# Substitutions in a minibinder against a DinB family protein

The target is a DinB family protein.

Target sequence: MLSTIEGLVRHKAWANTRLLHAIQQHPAAAEDVELRKMLHHILVSNRFWLLTILGRNFVREDEMQIPSDLATIIERFNEIEHLESEWLSKAELSDLDCTLETRSSRLGIDVSVQQAILQICMHTQGHRAQCATRLRALGGTPPGTDYVLWIKEPRS

Starting binder sequence: SIAEEAIAAIRAYLEEKSDFTDEELDEIRELLEEATEIMEELRAAANSGNADESISLMFDLMELMSKLDKKAEKQGASGGFFEAFLMLV

Here is the predicted structure of the unmutated complex.
């Protein structure tokens, strides 16, 4: 299970990087406010679960501030991926079963660490597809991001 | 629906906080009515594949949840509504 979770998180990071690069290469997309809003939503949703797993504060007022440019979005994705990589390097199989308590638990949403990571990956996948669709509508070329493509990519 | 249950839970929680004035409670009820309407519109936009409308409605909903959190926090209550609906969109 731990190796499967690691693969999902690393695929997510790889897929996000490919999408962001494709957006960077297409100026209309790089400046597109709607794309930036959607990418920001991916960030905030990922950060909510990640910070909860790490036992760190999620500050709503800060998280609601949408960055004014793509460079800042990319920096924040890099930060998430660094924190996730650090967590993975220390994670043990028993950590996956720990129940997370959140401010929203009163609404009946209690999940394990494993479930939160699955939520991050599946939620990001859905919105990443929406971003790819908008990139194409703006005249860009969405990258291939299927999990099997990541598995077959040469390692260097 | 899960969205209707979440709205009802928020309403019950906020109304249980007796420190709100009648005016504040009316504002909270209006915000919750608006959130219910946005959830319906978001579901319809998602079903029709209208990505631009879905994105706009999603941010409108998150802004409403932040307003509700602020009202709860002013009365010393714990919010968490923004985070809860972040999972739904």
């Amino acid at each position: 299970m731990l190796s499967t979770i690691e693969g999902l998180v690393r695929h997510k990071a790889w897929a996000n990087t490919r999408l962001l690069h494709a957006i960077q290469q297409h100026p209309a997309a790089a400046e597109d406010v709607e794309l930036r809003k959607m990418l920001h939503h991916i960030l905030v949703s990922n950060r909510f679960w990640l910070l909860t797993i790490l036992g760190r504060n999620f500050v709503r007022e800060d998280e609601m501030q949408i960055p004014s440019d793509l460079a800042t979005i990319i920096e924040r994705f890099n930060e998430i991926e660094h924190l996730e990589s650090e967590w993975l390097s220390k994670a043990e199989l028993s950590d996956l079963d720990c129940t997370l308590e959140t401010r929203s638990s009163r609404l009946g949403i209690d999940v394990s660490v494993q479930q939160a990571i699955l939520q991050i990956c599946m939620h990001t996948q859905g919105h990443r597809a929406q971003c790819a669709t908008r990139l194409r509508a703006l005249g860009g070329t969405p990258p291939g991001t299927d999990y099997v493509l990541w598995i077959k990519e040469p390692r260097s | 629906s899960i969205a209707e249950e979440a709205i009802a839970a928020i309403r019950a929680y906020l109304e249980e906080k007796s420190d709100f004035t009648d005016e504040e409670l009316d504002e909270i009820r209006e915000l919750l009515e608006e959130a219910t309407e946005i959830m319906e519109e978001l579901r319809a936009a998602a079903n029709s594949g209208n990505a631009d409308e879905s994105i706009s409605l999603m941010f409108d909903l998150m802004e409403l949840m932040s307003k509700l959190d602020k009202k709860a926090e002013k009365q010393g209550a714990s919010g968490g509504f923004f985070e809860a609906f972040l999972m739904l969109v």

All structures and effects on binding described here are computed, not measured.

## Candidate 1: Leu86Glu

Leu86, in binder helix 4, packs against the target's Val44, Ser45 and Phe48. With glutamate there, predicted affinity is much lower. No reliable binding pose emerges, probably because a carboxylate is costly to bury against this largely nonpolar patch.

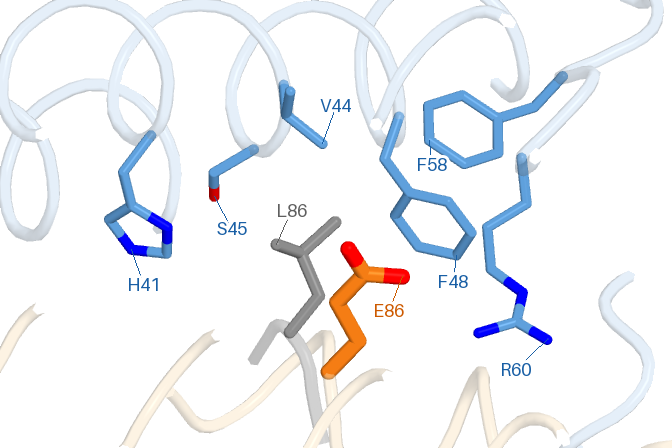
Leu86Glu near target Val44, Ser45 and Phe48, with the old side chain gray, the new one orange and target residues blue. These views use one predicted model apiece and draw its polar contacts as dashes; the discussion ignores those that don't recur across predictions.

## Candidate 2: Ser56Asn and Phe82Tyr

Ser56, in helix 3, has no steady target contact, while Phe82, in helix 4, rests on the target's Phe58, Arg60 and Met64. This candidate is a better predicted binder and becomes the parent sequence. Tyr82 keeps the same partners, and Asn56 grazes target Glu34. The added hydroxyl may suit a partly polar site, but neither substitution can be credited alone.

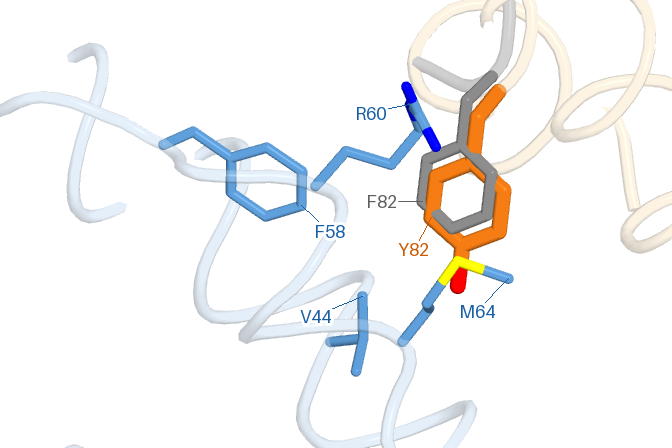
Phe82Tyr beside target Phe58, Arg60 and Met64.

## Candidate 3: Glu73Ala

In helix 3, Glu73 forms a salt bridge with target Arg60, though it also lies near the like charge of target Glu61. Alanine is predicted to destabilize the complex, so the parent sequence stays. The bridge disappears, as does the hydrogen bond from binder Ser66 to Arg60, suggesting that the attraction outweighs the repulsion.

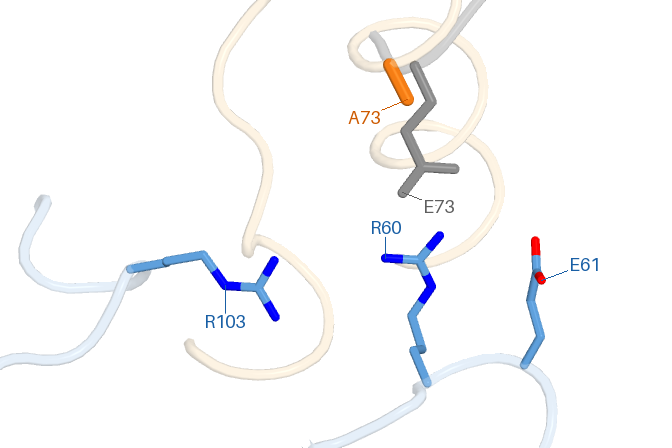
Glu73Ala near target Arg60 and Glu61.

## Candidate 4: Ser78Gln and Met87Val

The binder's loop residue Ser78 hydrogen-bonds to target Arg106. Met87, in helix 4, packs against target Trp49 and Ile109 and makes a backbone hydrogen bond to target Gln119. Predicted binding is essentially unchanged, and the pair is not kept. Gln78 still bonds to Arg106, while Val87 retains methionine's partners and adds target Phe48. Similar chemistry seems to do similar work.

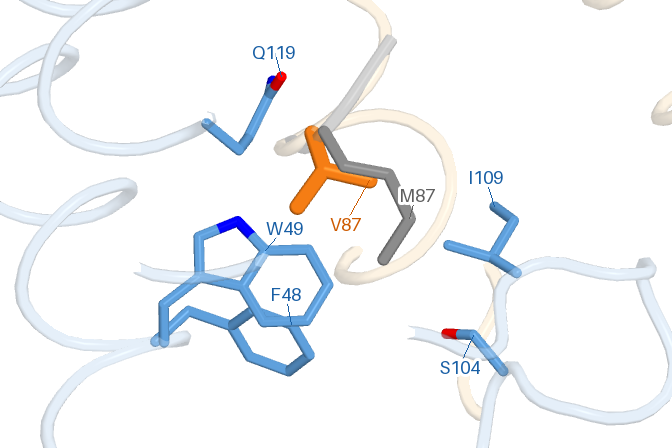
Met87Val among target Phe48, Trp49, Ile109 and Gln119.

## Candidate 5: Glu73Leu

Leucine replaces the glutamate that pairs with target Arg60. Predicted affinity is lower, and glutamate stays. Leu73 only brushes the arginine, and binder Ser66 again loses its hydrogen bond. Nonpolar bulk appears to be no substitute for the charge.

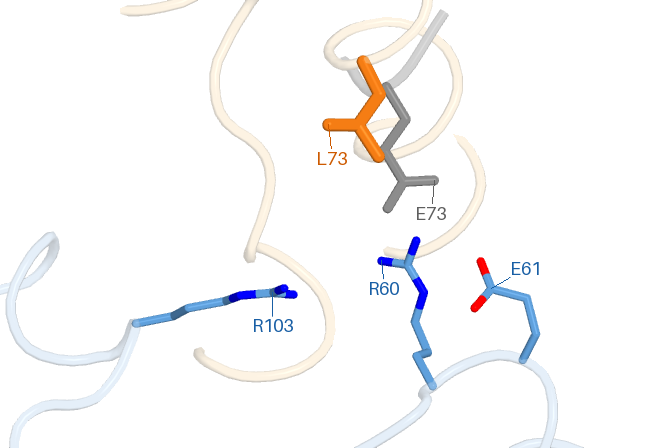
Glu73Leu near target Arg60 and Glu61.

## Candidate 6: Leu86Phe

In the parent sequence, Leu86 sits against the target's Val44, Phe48 and Phe58. Phenylalanine is expected to hurt greatly and is discarded. The ring reaches those same residues and target Ser45, but binder Met58 and Ser66 lose their packing on target His41 and Met64, respectively. An oversized side chain may be shifting the neighboring helix.

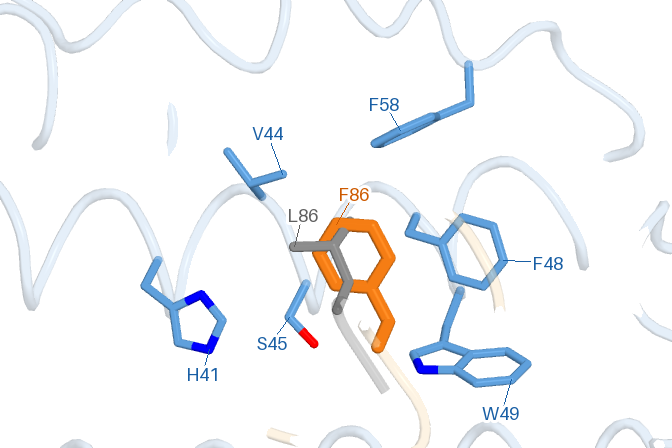
Leu86Phe among target Val44, Ser45, Phe48 and Phe58.

## Candidate 7: Asn56Arg and Met58Leu

Along helix 3, Asn56 lightly touches target Glu34, and Met58 lies against target His41. The pair leaves predicted affinity about the same and is not adopted. Arg56 finds no steady partner despite the nearby acid, while Leu58 preserves the packing on His41.

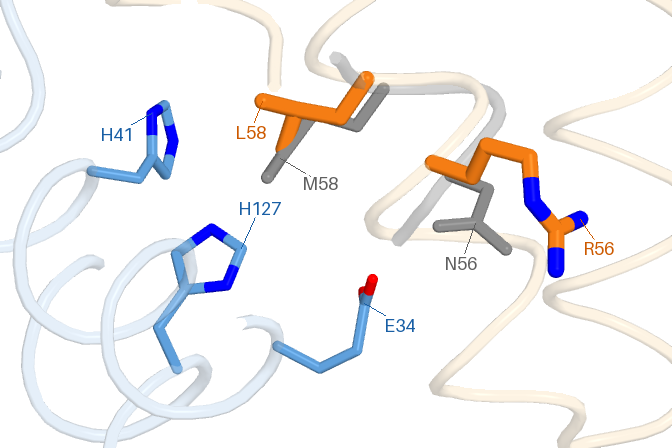
Asn56Arg and Met58Leu near target Glu34, His41 and His127.

## Candidate 8: Met58Leu and Leu86Phe

These substitutions combine Met58, which contacts target His41, with Leu86, which contacts target Val44, Phe48 and Phe58. The result is a far poorer predicted binder, and the parent sequence stands. Phe86 retains the nonpolar contacts, but Leu58 now only skims target His41 and His127, and binder Met87 loses its backbone bond to target Gln119. Phenylalanine is the likely cause, since it produces a large predicted loss by itself.

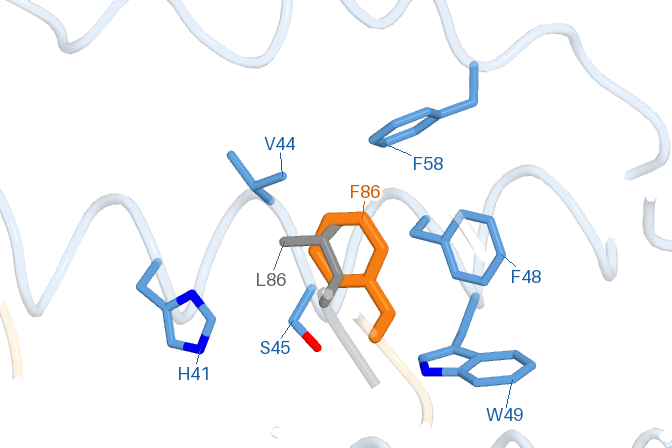
Leu86Phe near target His41, Val44, Phe48 and Phe58.

## Candidate 9: Leu86Tyr

Tyrosine takes leucine's place against target Val44, Phe48 and Phe58. Predicted binding is sharply reduced, so leucine remains. The binder has no dependable modelled pose, plausibly because tyrosine combines excess bulk with a hydroxyl that needs a partner.

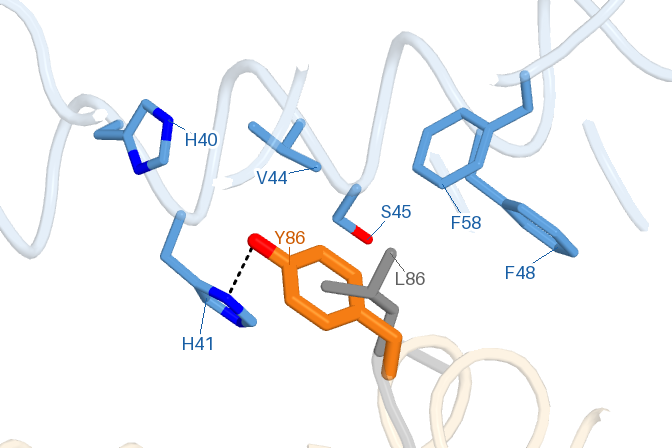
Leu86Tyr near target Val44, Phe48 and Phe58.

## Candidate 10: Asn56Leu and Glu83Asp

Asn56 sits at the fringe of target Glu34. Glu83, in helix 4, packs against target Phe48 and Phe58 and forms a salt bridge with target Arg103. Together the substitutions are predicted to destabilize the complex and are dropped. Both new residues keep the old contacts, but binder Ser78 and Gly79 lose their hydrogen bonds to target Arg106. The shorter acid might pull this region out of position, although its effect is not isolated.

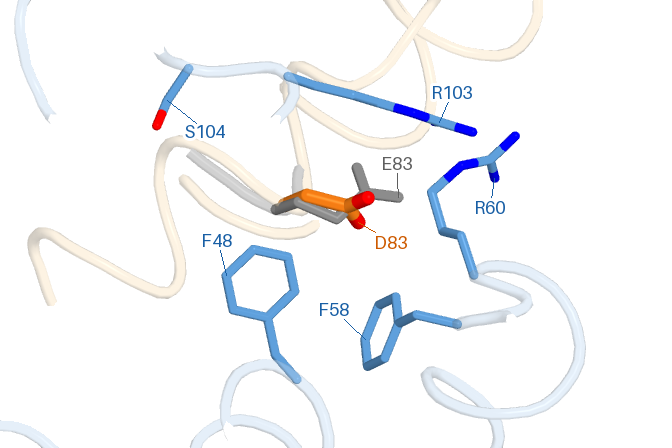
Glu83Asp beside target Phe48, Phe58 and Arg103.

## Candidate 11: Phe81Leu and Leu86Gln

Phe81, in helix 4, makes no lasting target contact, whereas Leu86 engages target Val44, Phe48 and Phe58. This candidate has lower predicted affinity and is set aside. Leu81 also finds no partner, and Gln86 holds only Val44. A polar amide probably serves the aromatic patch poorly, though Phe81Leu may contribute.

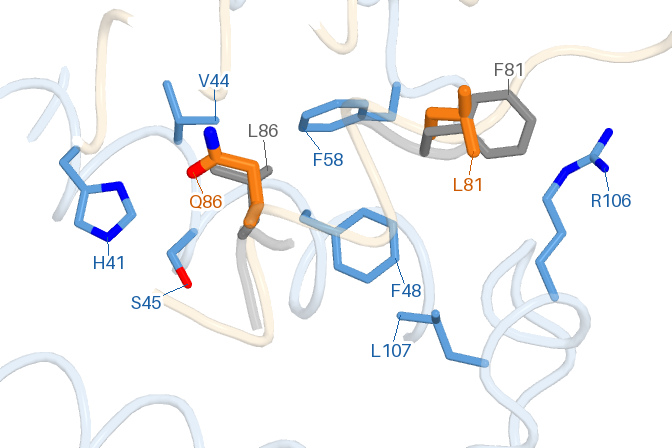
Phe81Leu and Leu86Gln near target Val44, Phe48, Phe58 and Leu107.

## Candidate 12: Glu73Ser

Serine replaces the acid bridging to target Arg60. The substitution is expected to hurt and is not retained. Ser73 has no steady contact, and binder Ser66 once more loses its bond to Arg60, although binder Glu83 gains a salt bridge there. With alanine, leucine and serine all falling short, the negative charge seems to be what matters.

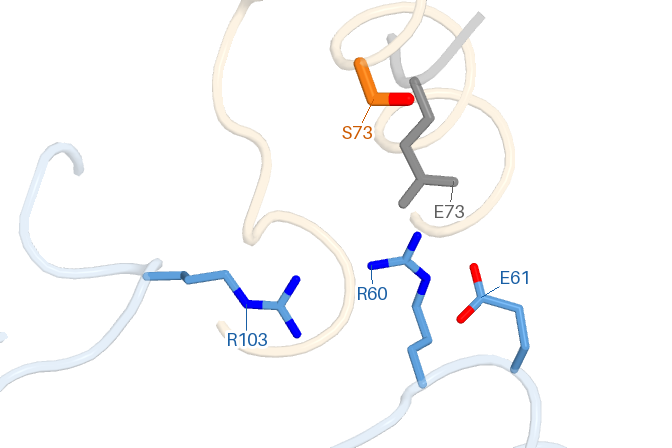
Glu73Ser near target Arg60 and Glu61.

## Candidate 13: Ala6Val and Tyr13Arg

In helix 1, Ala6 just reaches target Leu107, and Tyr13 leans on target Arg106. Predicted binding is about unchanged, and the parent sequence is kept. Val6 lightly touches target Leu107 and Ile109, while Arg13 brings a like charge near Arg106. Either this edge is tolerant or the two effects offset each other.

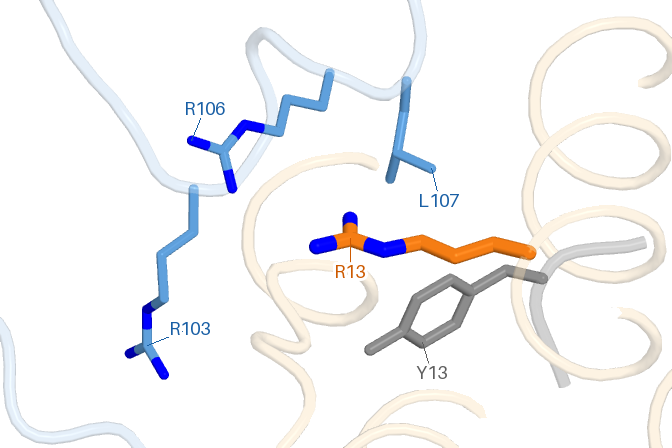
Tyr13Arg near target Arg103, Arg106 and Leu107.

## Candidate 14: Asp52Val

Asp52, in helix 3, forms a salt bridge with target Arg134. With valine, predicted affinity is higher, and this candidate becomes the parent sequence. Val52 packs against target Glu34 and Arg134, and binder Ile55 gains contact with target Lys37. Valine may profit from the nonpolar stems of these charged side chains, while also removing an acid from the vicinity of Glu34.

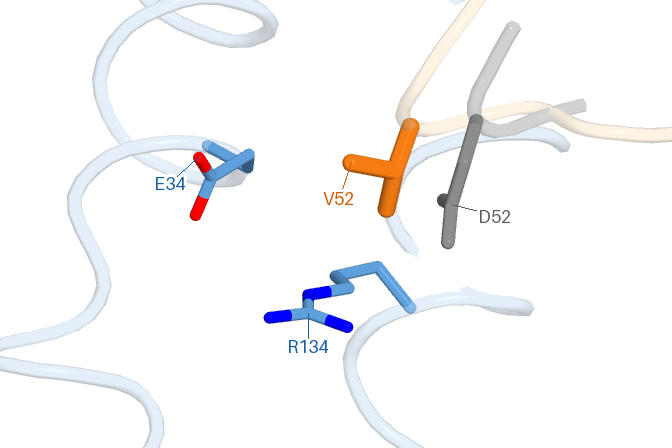
Asp52Val with target Glu34 and Arg134.

## Candidate 15: Tyr13Ser

Serine replaces the helix 1 tyrosine that rests on target Arg106. Predicted binding is effectively unchanged, so tyrosine stays. Ser13 makes only slight contact, while binder Ser78 gains a backbone hydrogen bond to Arg106. The ring appears dispensable.

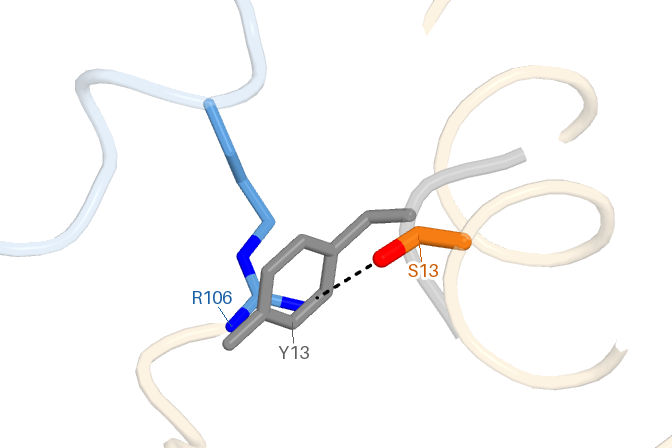
Tyr13Ser beside target Arg106.

## Candidate 16: Ala51Val and Phe59Asn

In helix 3, Ala51 hardly reaches target Met38, while Phe59 packs against target Lys37, His40, His41 and Ile66. The pair is predicted to stabilize the complex and gives the new parent sequence. Val51 now meets target Gln130 and Thr133, and Asn59 keeps only Lys37. Binder Ile55 and Met58 gain packing on target Glu34 and Met38, respectively. The helix may be seated better, but the separate contributions are unknown.

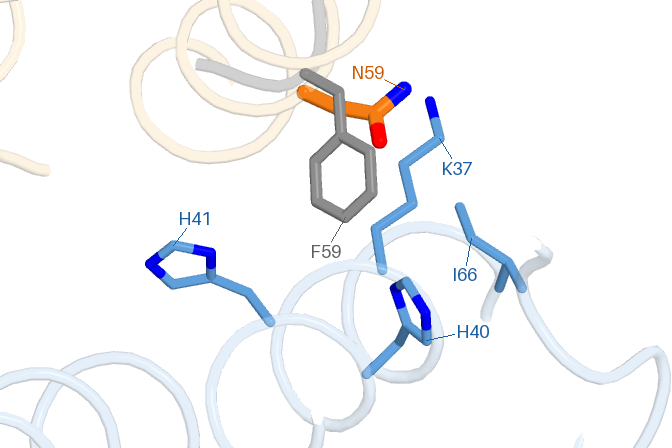
Phe59Asn near target Lys37, His40, His41 and Ile66.

## Candidate 17: Ala12Glu

Ala12, in helix 1, has no steady contact with the target. Glutamate leaves predicted affinity much as it was and is not carried forward. It makes no contact either, which probably explains the indifference.

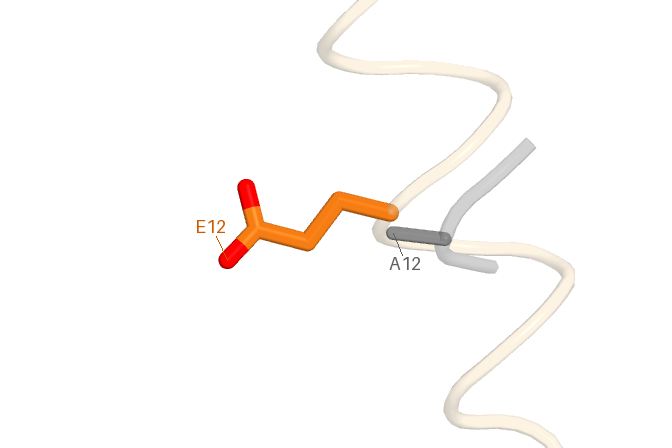
Ala12Glu, with no target residue close enough to be drawn.

## What the target wants

Candidate 16 is the best design overall. It carries Ala51Val, Asp52Val, Ser56Asn, Phe59Asn and Phe82Tyr, has a confidently modelled interface, and is a far better predicted binder than the starting design.

Final binder sequence: SIAEEAIAAIRAYLEEKSDFTDEELDEIRELLEEATEIMEELRAAANSGNVVESINLMNDLMELMSKLDKKAEKQGASGGFYEAFLMLV

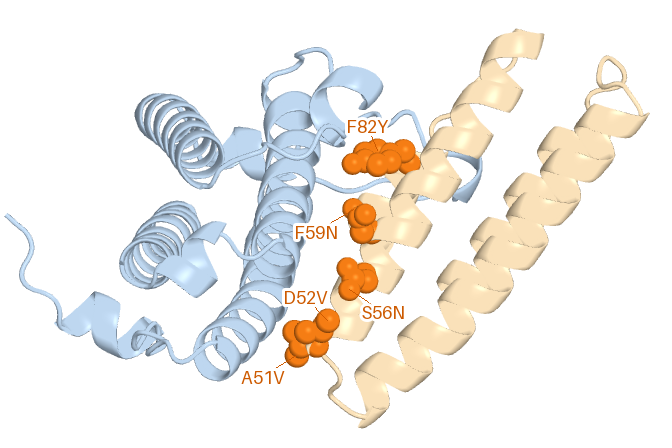
The final complex, with the target pale blue, the binder pale orange and side chains that differ from the start as orange spheres.

The predictions favor an interface carried by binder helices 3 and 4. Position 86 is the most sensitive of those tested and prefers leucine, a moderately sized aliphatic side chain, against target Val44, Phe48 and Phe58. Position 73 prefers glutamate facing target Arg60, which binder Ser66 and Asp69 also engage. Around these anchors, the best design places an aromatic ring at 82, glutamate at 83 opposite target Arg103, and a nonpolar side chain at 87 against target Trp49 and Ile109.

Toward the start of helix 3, the predictions favor valine at 52 despite the lost salt bridge. Valine at 51 and asparagine at 59 are supported only as a pair, as are Asn56 and Tyr82. The tested positions in helix 1 appear permissive. The choices to avoid are aromatic, charged or probably any polar side chains at 86, and loss of the acid at 73.